Designing a minibinder against a DinB-like domain-containing protein

This site on a DinB-like domain-containing protein from an unclassified Geomicrobium poses a problem of mixed chemistry. Acidic side chains and histidines lie beside aromatic and aliphatic ones, so a binder has to cover greasy surface without stranding the polar groups around it.

Target sequence: MQHDAFINDEVTQLCRLNDTTLTAPIAPEKWSIKEIIGHMYYWDGYLCEHVLPYIEESVSLPEFPSHDEFNQKAMEKIQRRSPKEVLQQFLRQRRKLITAFSKHPDSLVFTIREGLEDVPYTIQQLRHDFLEHDEHHLLQIRQFLSDRSVDSPNS

Starting binder, a helical minibinder of 78 residues: MEEMREIVRRMSREELRELLYLLRRKMRELGIDDPELKEKAYRLARFLILSGSPAPEKIAEHYEDLEEIMERIVEAAR

In silico complex, binder last:
């Protein structure tokens, strides 16, 4: 709850931005805020649908899908959705993810296939790794918004 | 070990995966059972699970762990 709360709080604040800001690429050839949050939304869905329900002590899970292919499909799926719809979908999905993680003890050990090997994880490590990935994306969004506000002498 | 860092920096994700697998196999063959060192090797593998195409600066965050693993393998092989 608290660990994920800052991400949901920040995305809730992003919902207050106008659609033009939410759909502008954060840098040339990069995703927009809508696309970044949509990307996170679909990966949260993958964890909820294909990973967390199947975790048991010492269970081995299949390798994650190709990042490039999965992300391309996610972009196609959100293409016609408004940015605020995408952000709201993420907020609901993230609450489901928090619940799904809470069904397992933090110390539960399982493995995920990576190439030629099964790599050990705990629930805590999986959650932390996804949180770190989310924080990286939020840092990029903050930088983008900061850069836009520097050119605006309002206040 | 600046040469190792330059070689690793240029590796593809697949090449890094192969390297990390071989290092863990070598640790096993040499009887290196230090749990702290084994965890460092698994942290590298978990990094690759989440990385589609790791940026050089993200790889660089792991150089010290990689170097420590390699040094311990070299020492054990003597």

All structures and binding changes here are computed by a model that predicts and rates each variant's interface, and none is measured. Each round builds on the best binder so far, the working design.

Round 1 makes R17Y and R24H in the binder's second helix. Arg17 forms salt bridges with the target's Glu63 and Glu114, and Arg24 with its Glu117. The variant seems, in prediction, to bind far less strongly than the working design. The model cannot place it reliably, perhaps because a very acidic patch loses positive partners.

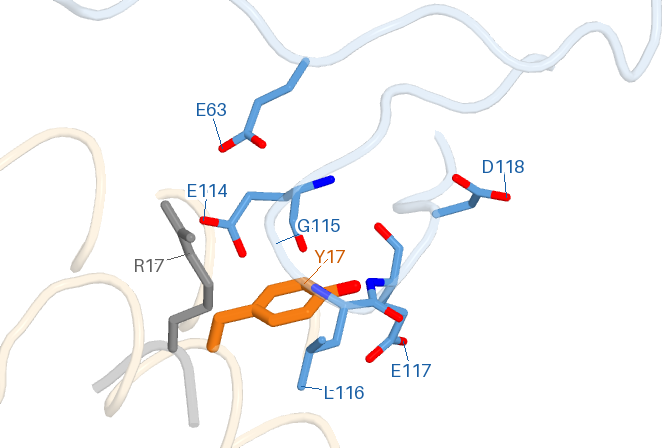
R17Y laid onto the earlier pose, with the old side chain gray, the new one orange, and target residues including Glu63 and Glu114 blue. The close-ups each come from a single predicted structure, whose polar contacts are dashed; the description keeps to bonds found in a majority of the models.

Round 2 combines E18R, where the glutamate has no steady target contact, with R24A, where the arginine pairs with the target's Glu117. The model expects binding to fall sharply. No dependable complex emerges. Alanine may leave Glu117 uncovered, though the added arginine could also be responsible.

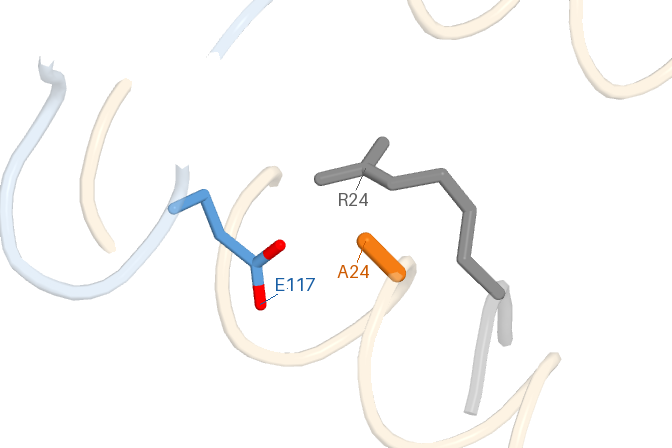
R24A beside the target's Glu117.

Round 3 pairs R17K, at the bridge to the target's Glu63 and Glu114, with R46Q in the third helix. Arg46 hydrogen-bonds to the backbone of the target's Pro120 and lies against its Tyr121. Edited this way, the binder is predicted to bind much less strongly. Its placement is uncertain. Lysine keeps the charge and glutamine can donate hydrogen bonds, so arginine's reach or flat tip may matter at either position.

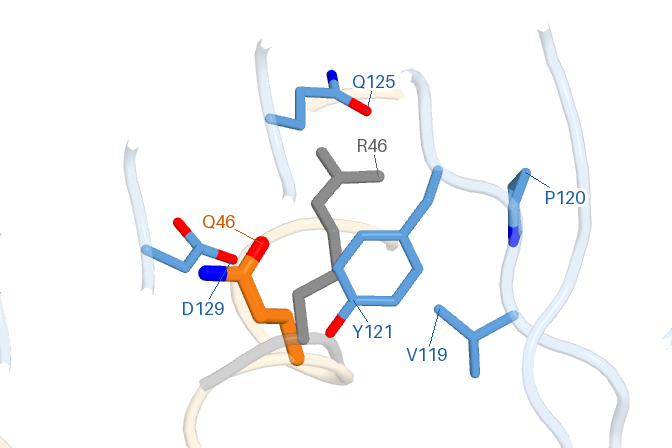
R46Q laid onto the earlier pose, near the target's Pro120 and Tyr121.

Round 4 tries R17L and Y42V. Arg17 holds the target's Glu63 and Glu114, while Tyr42 rests on its Pro120. Relative to the working design, the predicted binding is far worse. There is no trustworthy pose, and either the lost charge or the lost ring against proline could be the cause.

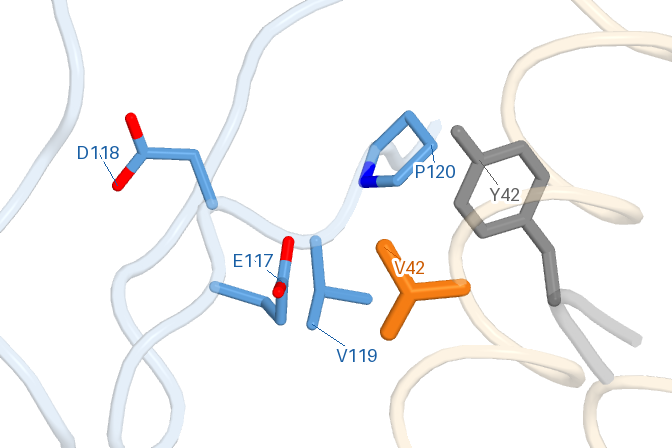
Y42V near the target's Val119 and Pro120.

Round 5 makes R24D, at the partner of the target's Glu117, and L50W, where leucine touches its Phe64, Asp129 and Phe130. What these produce in the model is much weaker binding. The binder finds no clear position. Aspartate may repel Glu117, and tryptophan may be too large for its pocket.

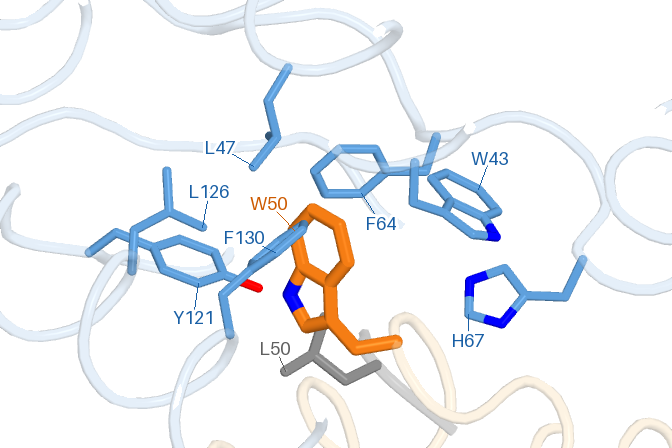
L50W among target residues including Phe64, Tyr121 and Phe130.

Round 6 tests R46L alone, replacing the arginine that meets the target's Pro120 and Tyr121. The modelled variant appears to bind far less strongly. It has no reliable pose. Leucine could offer greasy contact to Tyr121 but cannot donate a side-chain hydrogen bond to Pro120, which suggests that packing is insufficient here.

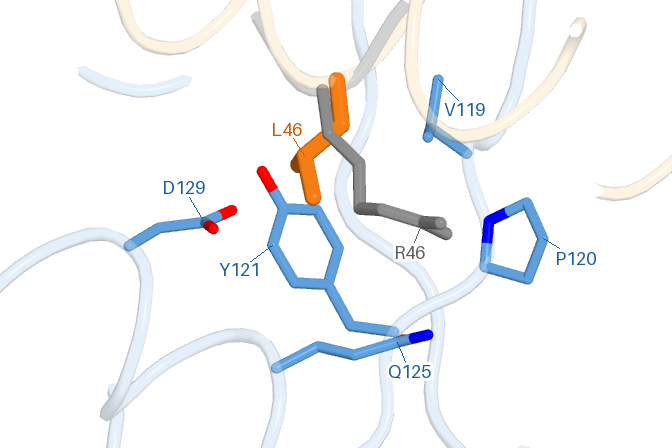
R46L laid onto the earlier pose, facing the target's Pro120 and Tyr121.

Round 7 combines Y42F and R46E, where both old residues contact the target's Pro120. The model expects a steep drop in binding. The complex is again uncertain. Phenylalanine keeps the ring, so I suspect the glutamate, a poor partner for a backbone carbonyl, although the effects are not separated.

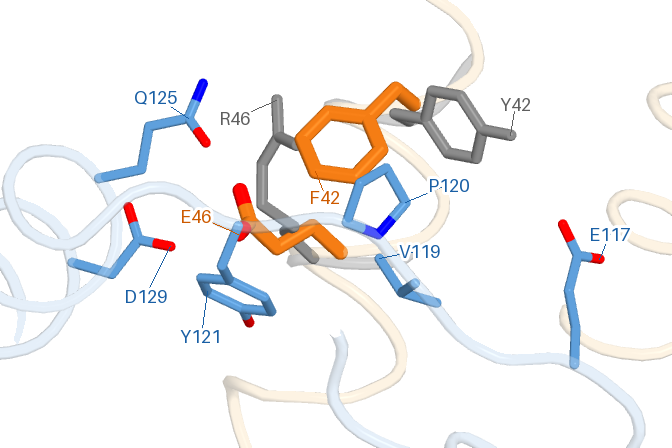
R46E and Y42F laid onto the earlier pose, around the target's Val119, Pro120 and Tyr121.

Round 8 makes L50V, at the leucine against the target's Phe64, Asp129 and Phe130. With this replacement, the binder is predicted to bind much more strongly. Val50 keeps Asp129 and Phe130 but lets go of Phe64. The binder's Glu57 now reaches the target's His136, although its Glu61 comes near the like-charged Glu132. The smaller side chain may let the helices settle better. L50V enters the working design.

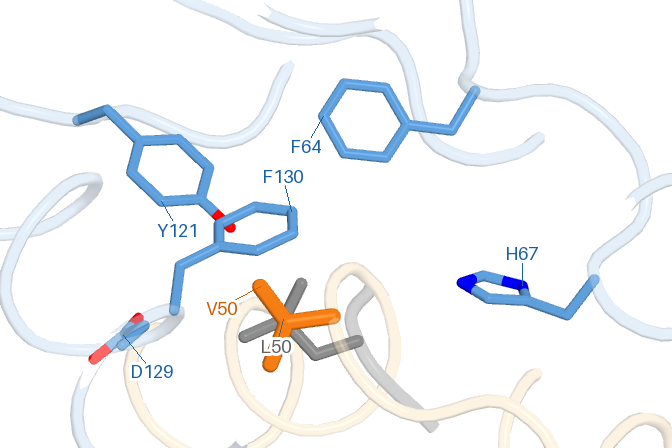
L50V near the target's Phe64, Asp129 and Phe130.

Round 9 tries V50N and A55N. Val50 sits against the target's Asp129 and Phe130, and Ala55, in the fourth helix, only grazes its His136. Compared with the working design, this is expected to bind far worse. No convincing pose remains. A polar amide plausibly suits Phe130 poorly, but Asn55 may contribute too.

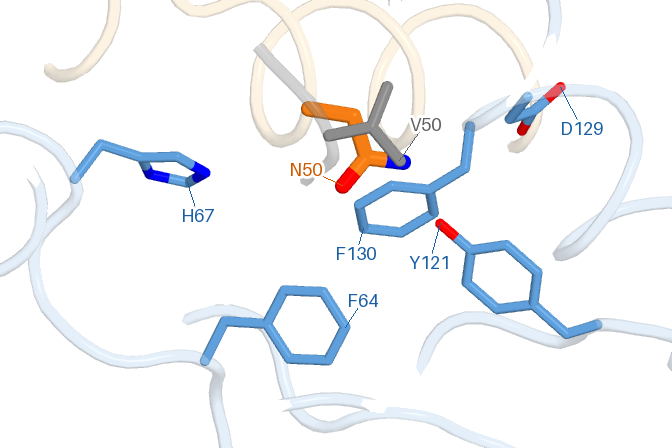
V50N laid onto the earlier pose, near the target's Asp129 and Phe130.

Round 10 makes Y21E and R24L. Tyr21 lies on the target's Leu116 and Glu117, and Arg24 pairs with Glu117. The computed result is tighter binding. Glu21 touches Leu116 and hydrogen-bonds to its backbone, Leu24 rests against Glu117, and the binder's Arg13 regains a starting salt bridge with Glu114. A carboxylate can evidently suit this acidic loop, probably by accepting a backbone NH, and the Arg24 charge is dispensable in this combination. Both replacements carry forward and share the credit.

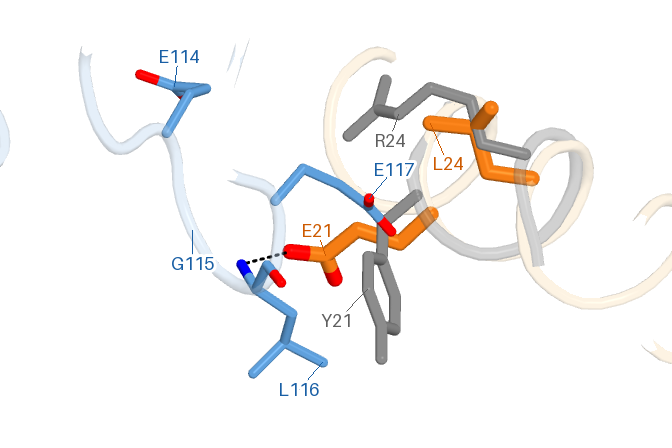
Y21E and R24L beside the target's Leu116 and Glu117.

Round 11 combines E57L and K58D in the fourth helix. Both old residues touch the target's His136, and Lys58 also forms a salt bridge with its Glu132. The variant seems to bind far less strongly in the model. Neither new residue keeps a steady contact. Reversing the charge opposite Glu132 is a likely cost, and it apparently outweighs any relief from the binder's Glu61 moving away from that glutamate.

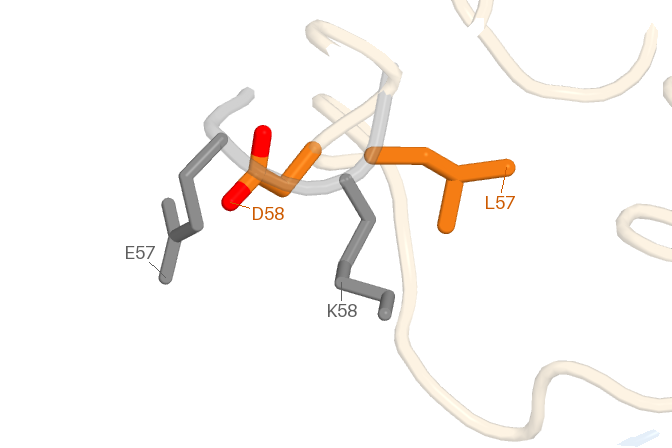
K58D and E57L, with the old binder laid onto the new pose and no target residue close enough to draw.

Round 12 pairs R46L with E57K. Arg46 engages the target's Pro120 and Tyr121, and Glu57 its His136. The model expects binding to fall a long way. It gives no dependable placement. Since R46L did the same alone, this says little about Lys57.

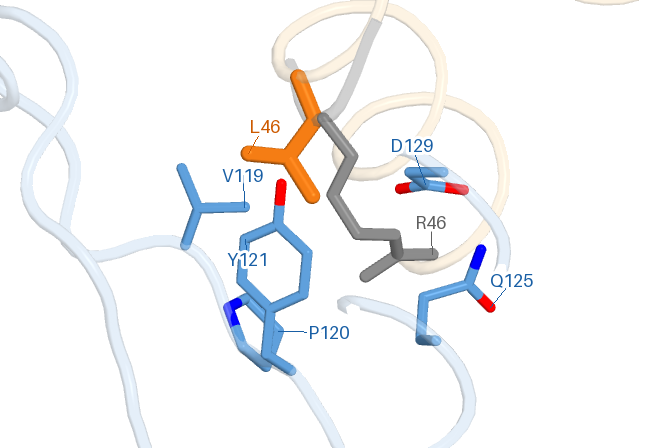
R46L laid onto the earlier pose, beside the target's Pro120 and Tyr121.

Round 13 makes E21L and L24A, at the residues holding the target's Leu116 and Glu117 respectively. So edited, the binder is predicted to bind much less strongly. Leu21 only brushes Glu114 and Glu117, and Ala24 scarcely reaches Glu117. The lost backbone hydrogen bond and thinner packing probably loosen the hold on this loop.

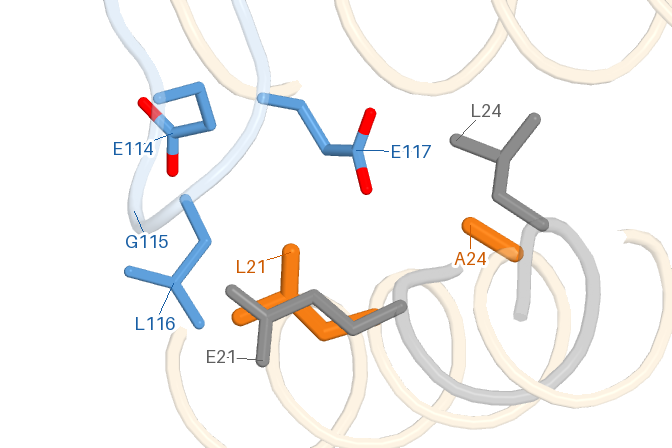
E21L and L24A along the target's Glu114 to Glu117.

Round 14 tries S51W and P54E. Ser51 just grazes the target's His67, and Pro54 has no steady contact. Relative to the working design, the pair is predicted to bind better. Trp51 covers the target's Glu132, His133 and His136, and Glu54 hydrogen-bonds to those histidines. The binder's Glu57 and Lys58 leave His136, while its Glu39, Tyr42 and Leu48 pick up Gln125, Val119 and Glu114 respectively. A broad ring and a hydrogen-bond acceptor seem well matched to this histidine-bearing helix. Both are kept.

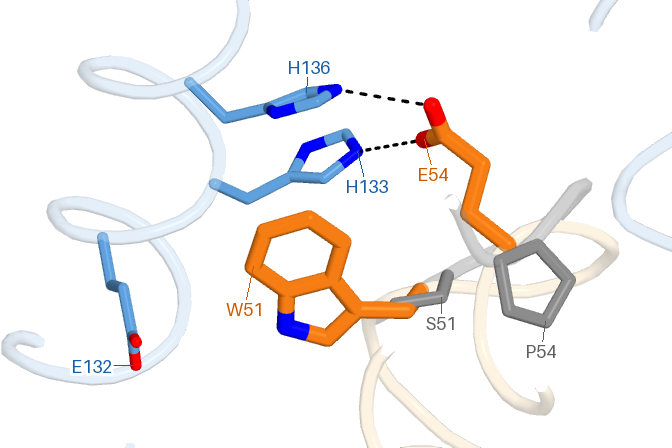
S51W and P54E with the target's Glu132, His133 and His136.

Round 15 combines R13Q and E21Q. Arg13 bridges to the target's Glu114, and Glu21 bonds to its Leu116 backbone. What comes out is much weaker predicted binding. Gln13 merely brushes His67, while Gln21 shifts to Glu114 and Gly115, hydrogen-bonding to the former. The binder's Glu57 finds the target's Lys30, but Glu39 and Leu48 lose their partners. Neutral amides apparently do not reproduce this charged arrangement.

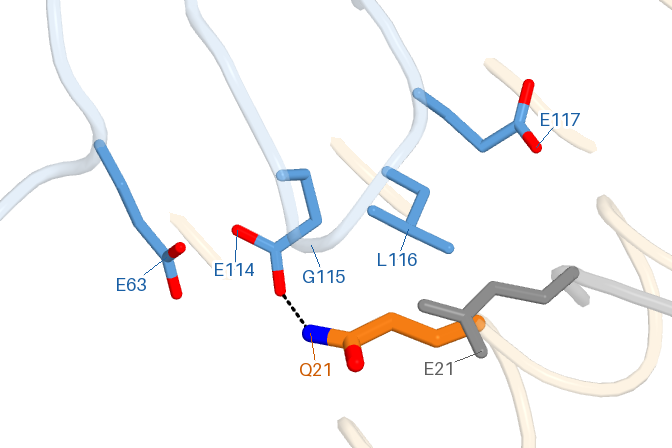
E21Q near the target's Glu114, Gly115 and Leu116.

Round 16 tests E21M alone, at the contact with the target's Leu116. The variant appears to bind less strongly, according to the model. Met21 lies against Glu114 and Glu117 without a hydrogen bond, and the binder's Tyr42 loses Val119. This isolates a preference for glutamate over methionine, probably because of the backbone bond.

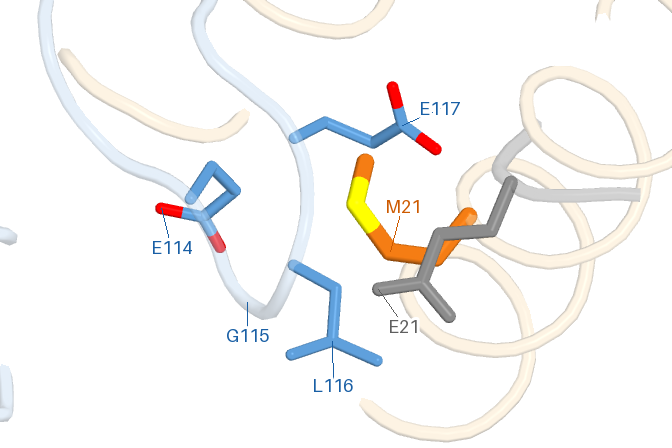
E21M beside the target's Glu114, Leu116 and Glu117.

Round 17 makes E21W and E54L, replacing the glutamates bonded to the target's Leu116 backbone and to its His133 and His136. The model expects binding to fall. Trp21 spreads over Glu114, Gly115 and Leu116 and bonds to the Glu114 backbone, while Leu54 has no steady contact. The binder's Glu39, Tyr42 and Leu48 also give up their round 14 gains. The new packing seemingly cannot repay these losses.

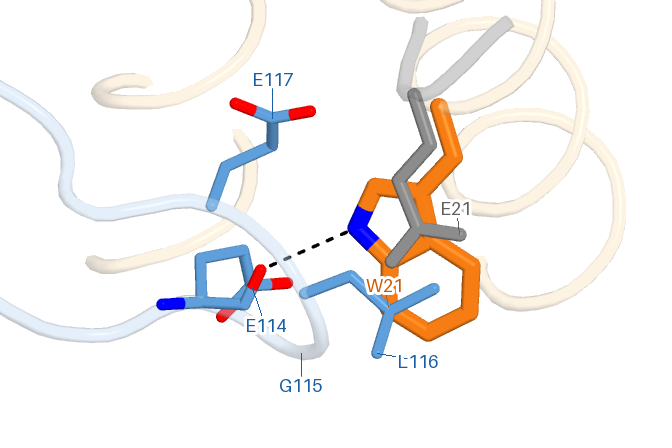
E21W along the target's Glu114, Gly115 and Leu116.

Round 18 pairs R13S and E21Y, at the partners of the target's Glu114 and Leu116. With these replacements, the binder is expected to bind far less strongly. Ser13 has no steady contact, and Tyr21 bonds to Glu114 and touches Gly115. The binder's Glu54 and Glu57 gain hydrogen bonds to the target's His137 and His136, but these apparently do not offset the changes at the loop.

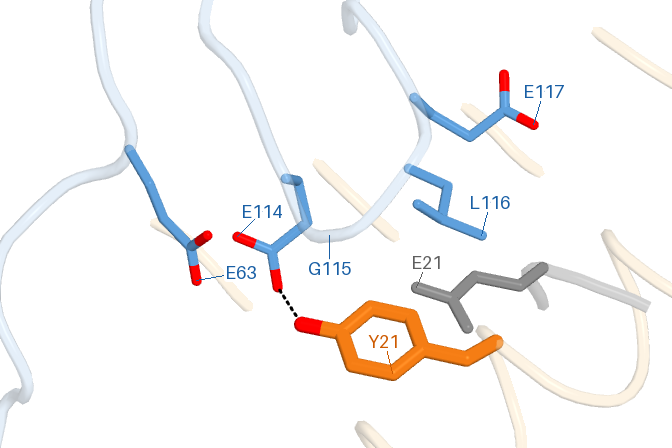
E21Y near the target's Glu63, Glu114 and Gly115.

Round 19 makes R13V alone, at the salt bridge with the target's Glu114. Against the working design, its predicted binding is worse. Val13 makes no steady contact. The binder's Ser53 and Glu54 gain bonds to the target's Asp68 and His137, but Arg17 loses Glu63, Glu21 stops packing against Leu116, and Glu39 loses Gln125. Arg13 may therefore help position the whole interface.

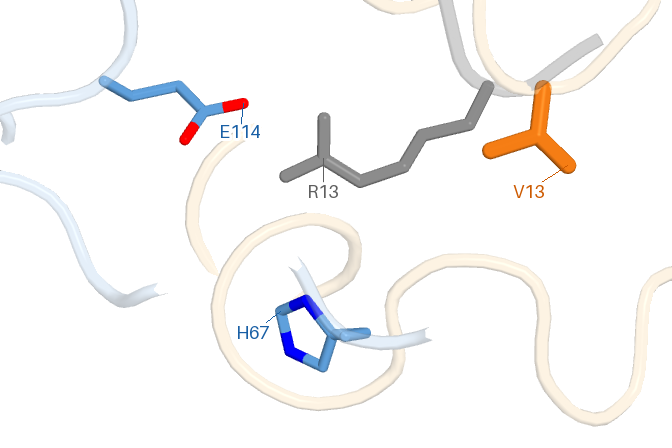
R13V near the target's His67 and Glu114.

The best design is the one from round 14, carrying Y21E, R24L, L50V, S51W and P54E. It has a confidently modelled interface and far stronger predicted binding than the start.

Final sequence: MEEMREIVRRMSREELRELLELLLRKMRELGIDDPELKEKAYRLARFLIVWGSEAPEKIAEHYEDLEEIMERIVEAAR

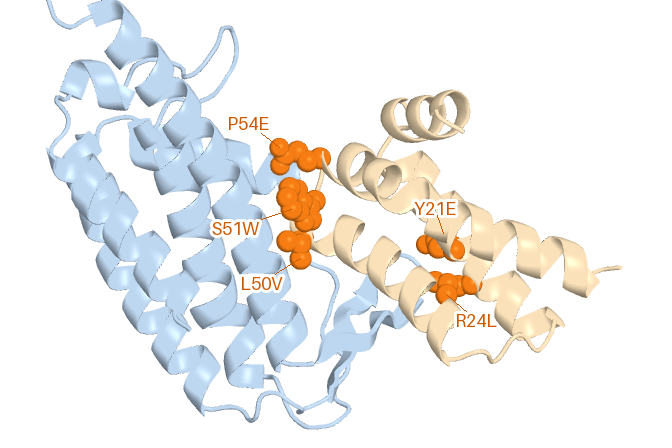
The whole final complex, with the target pale blue, the binder pale orange and the side chains that differ from the start as orange spheres.

Along the binder's second helix, the predictions favor arginines facing the target's acids: Arg13 at Glu114 and Arg17 at Glu63, though position 17 was never changed alone. They also favor Glu21 at the Leu116 backbone, together with Leu24 against Glu117, which takes a salt bridge from the binder's Arg28.

In the third helix, they favor Arg46 at the target's Pro120 and Tyr121, and a compact hydrophobic Val50 against its Phe130. The binder's Tyr42 covers Val119 and Pro120, and its Ile49, never varied, nestles among Phe64, Ile112, Val119 and Tyr121. At the target's histidines, the favored combination is aromatic Trp51 with acidic Glu54, while Lys58 pairs with Glu132.

The predictions argue against removing Arg13 or Arg46 and against trading Glu21 for packing alone. On evidence from paired replacements only, they also discourage changing Arg17, putting a bulky or polar residue at 50, alanine at 24, or an acid at 24 or 58.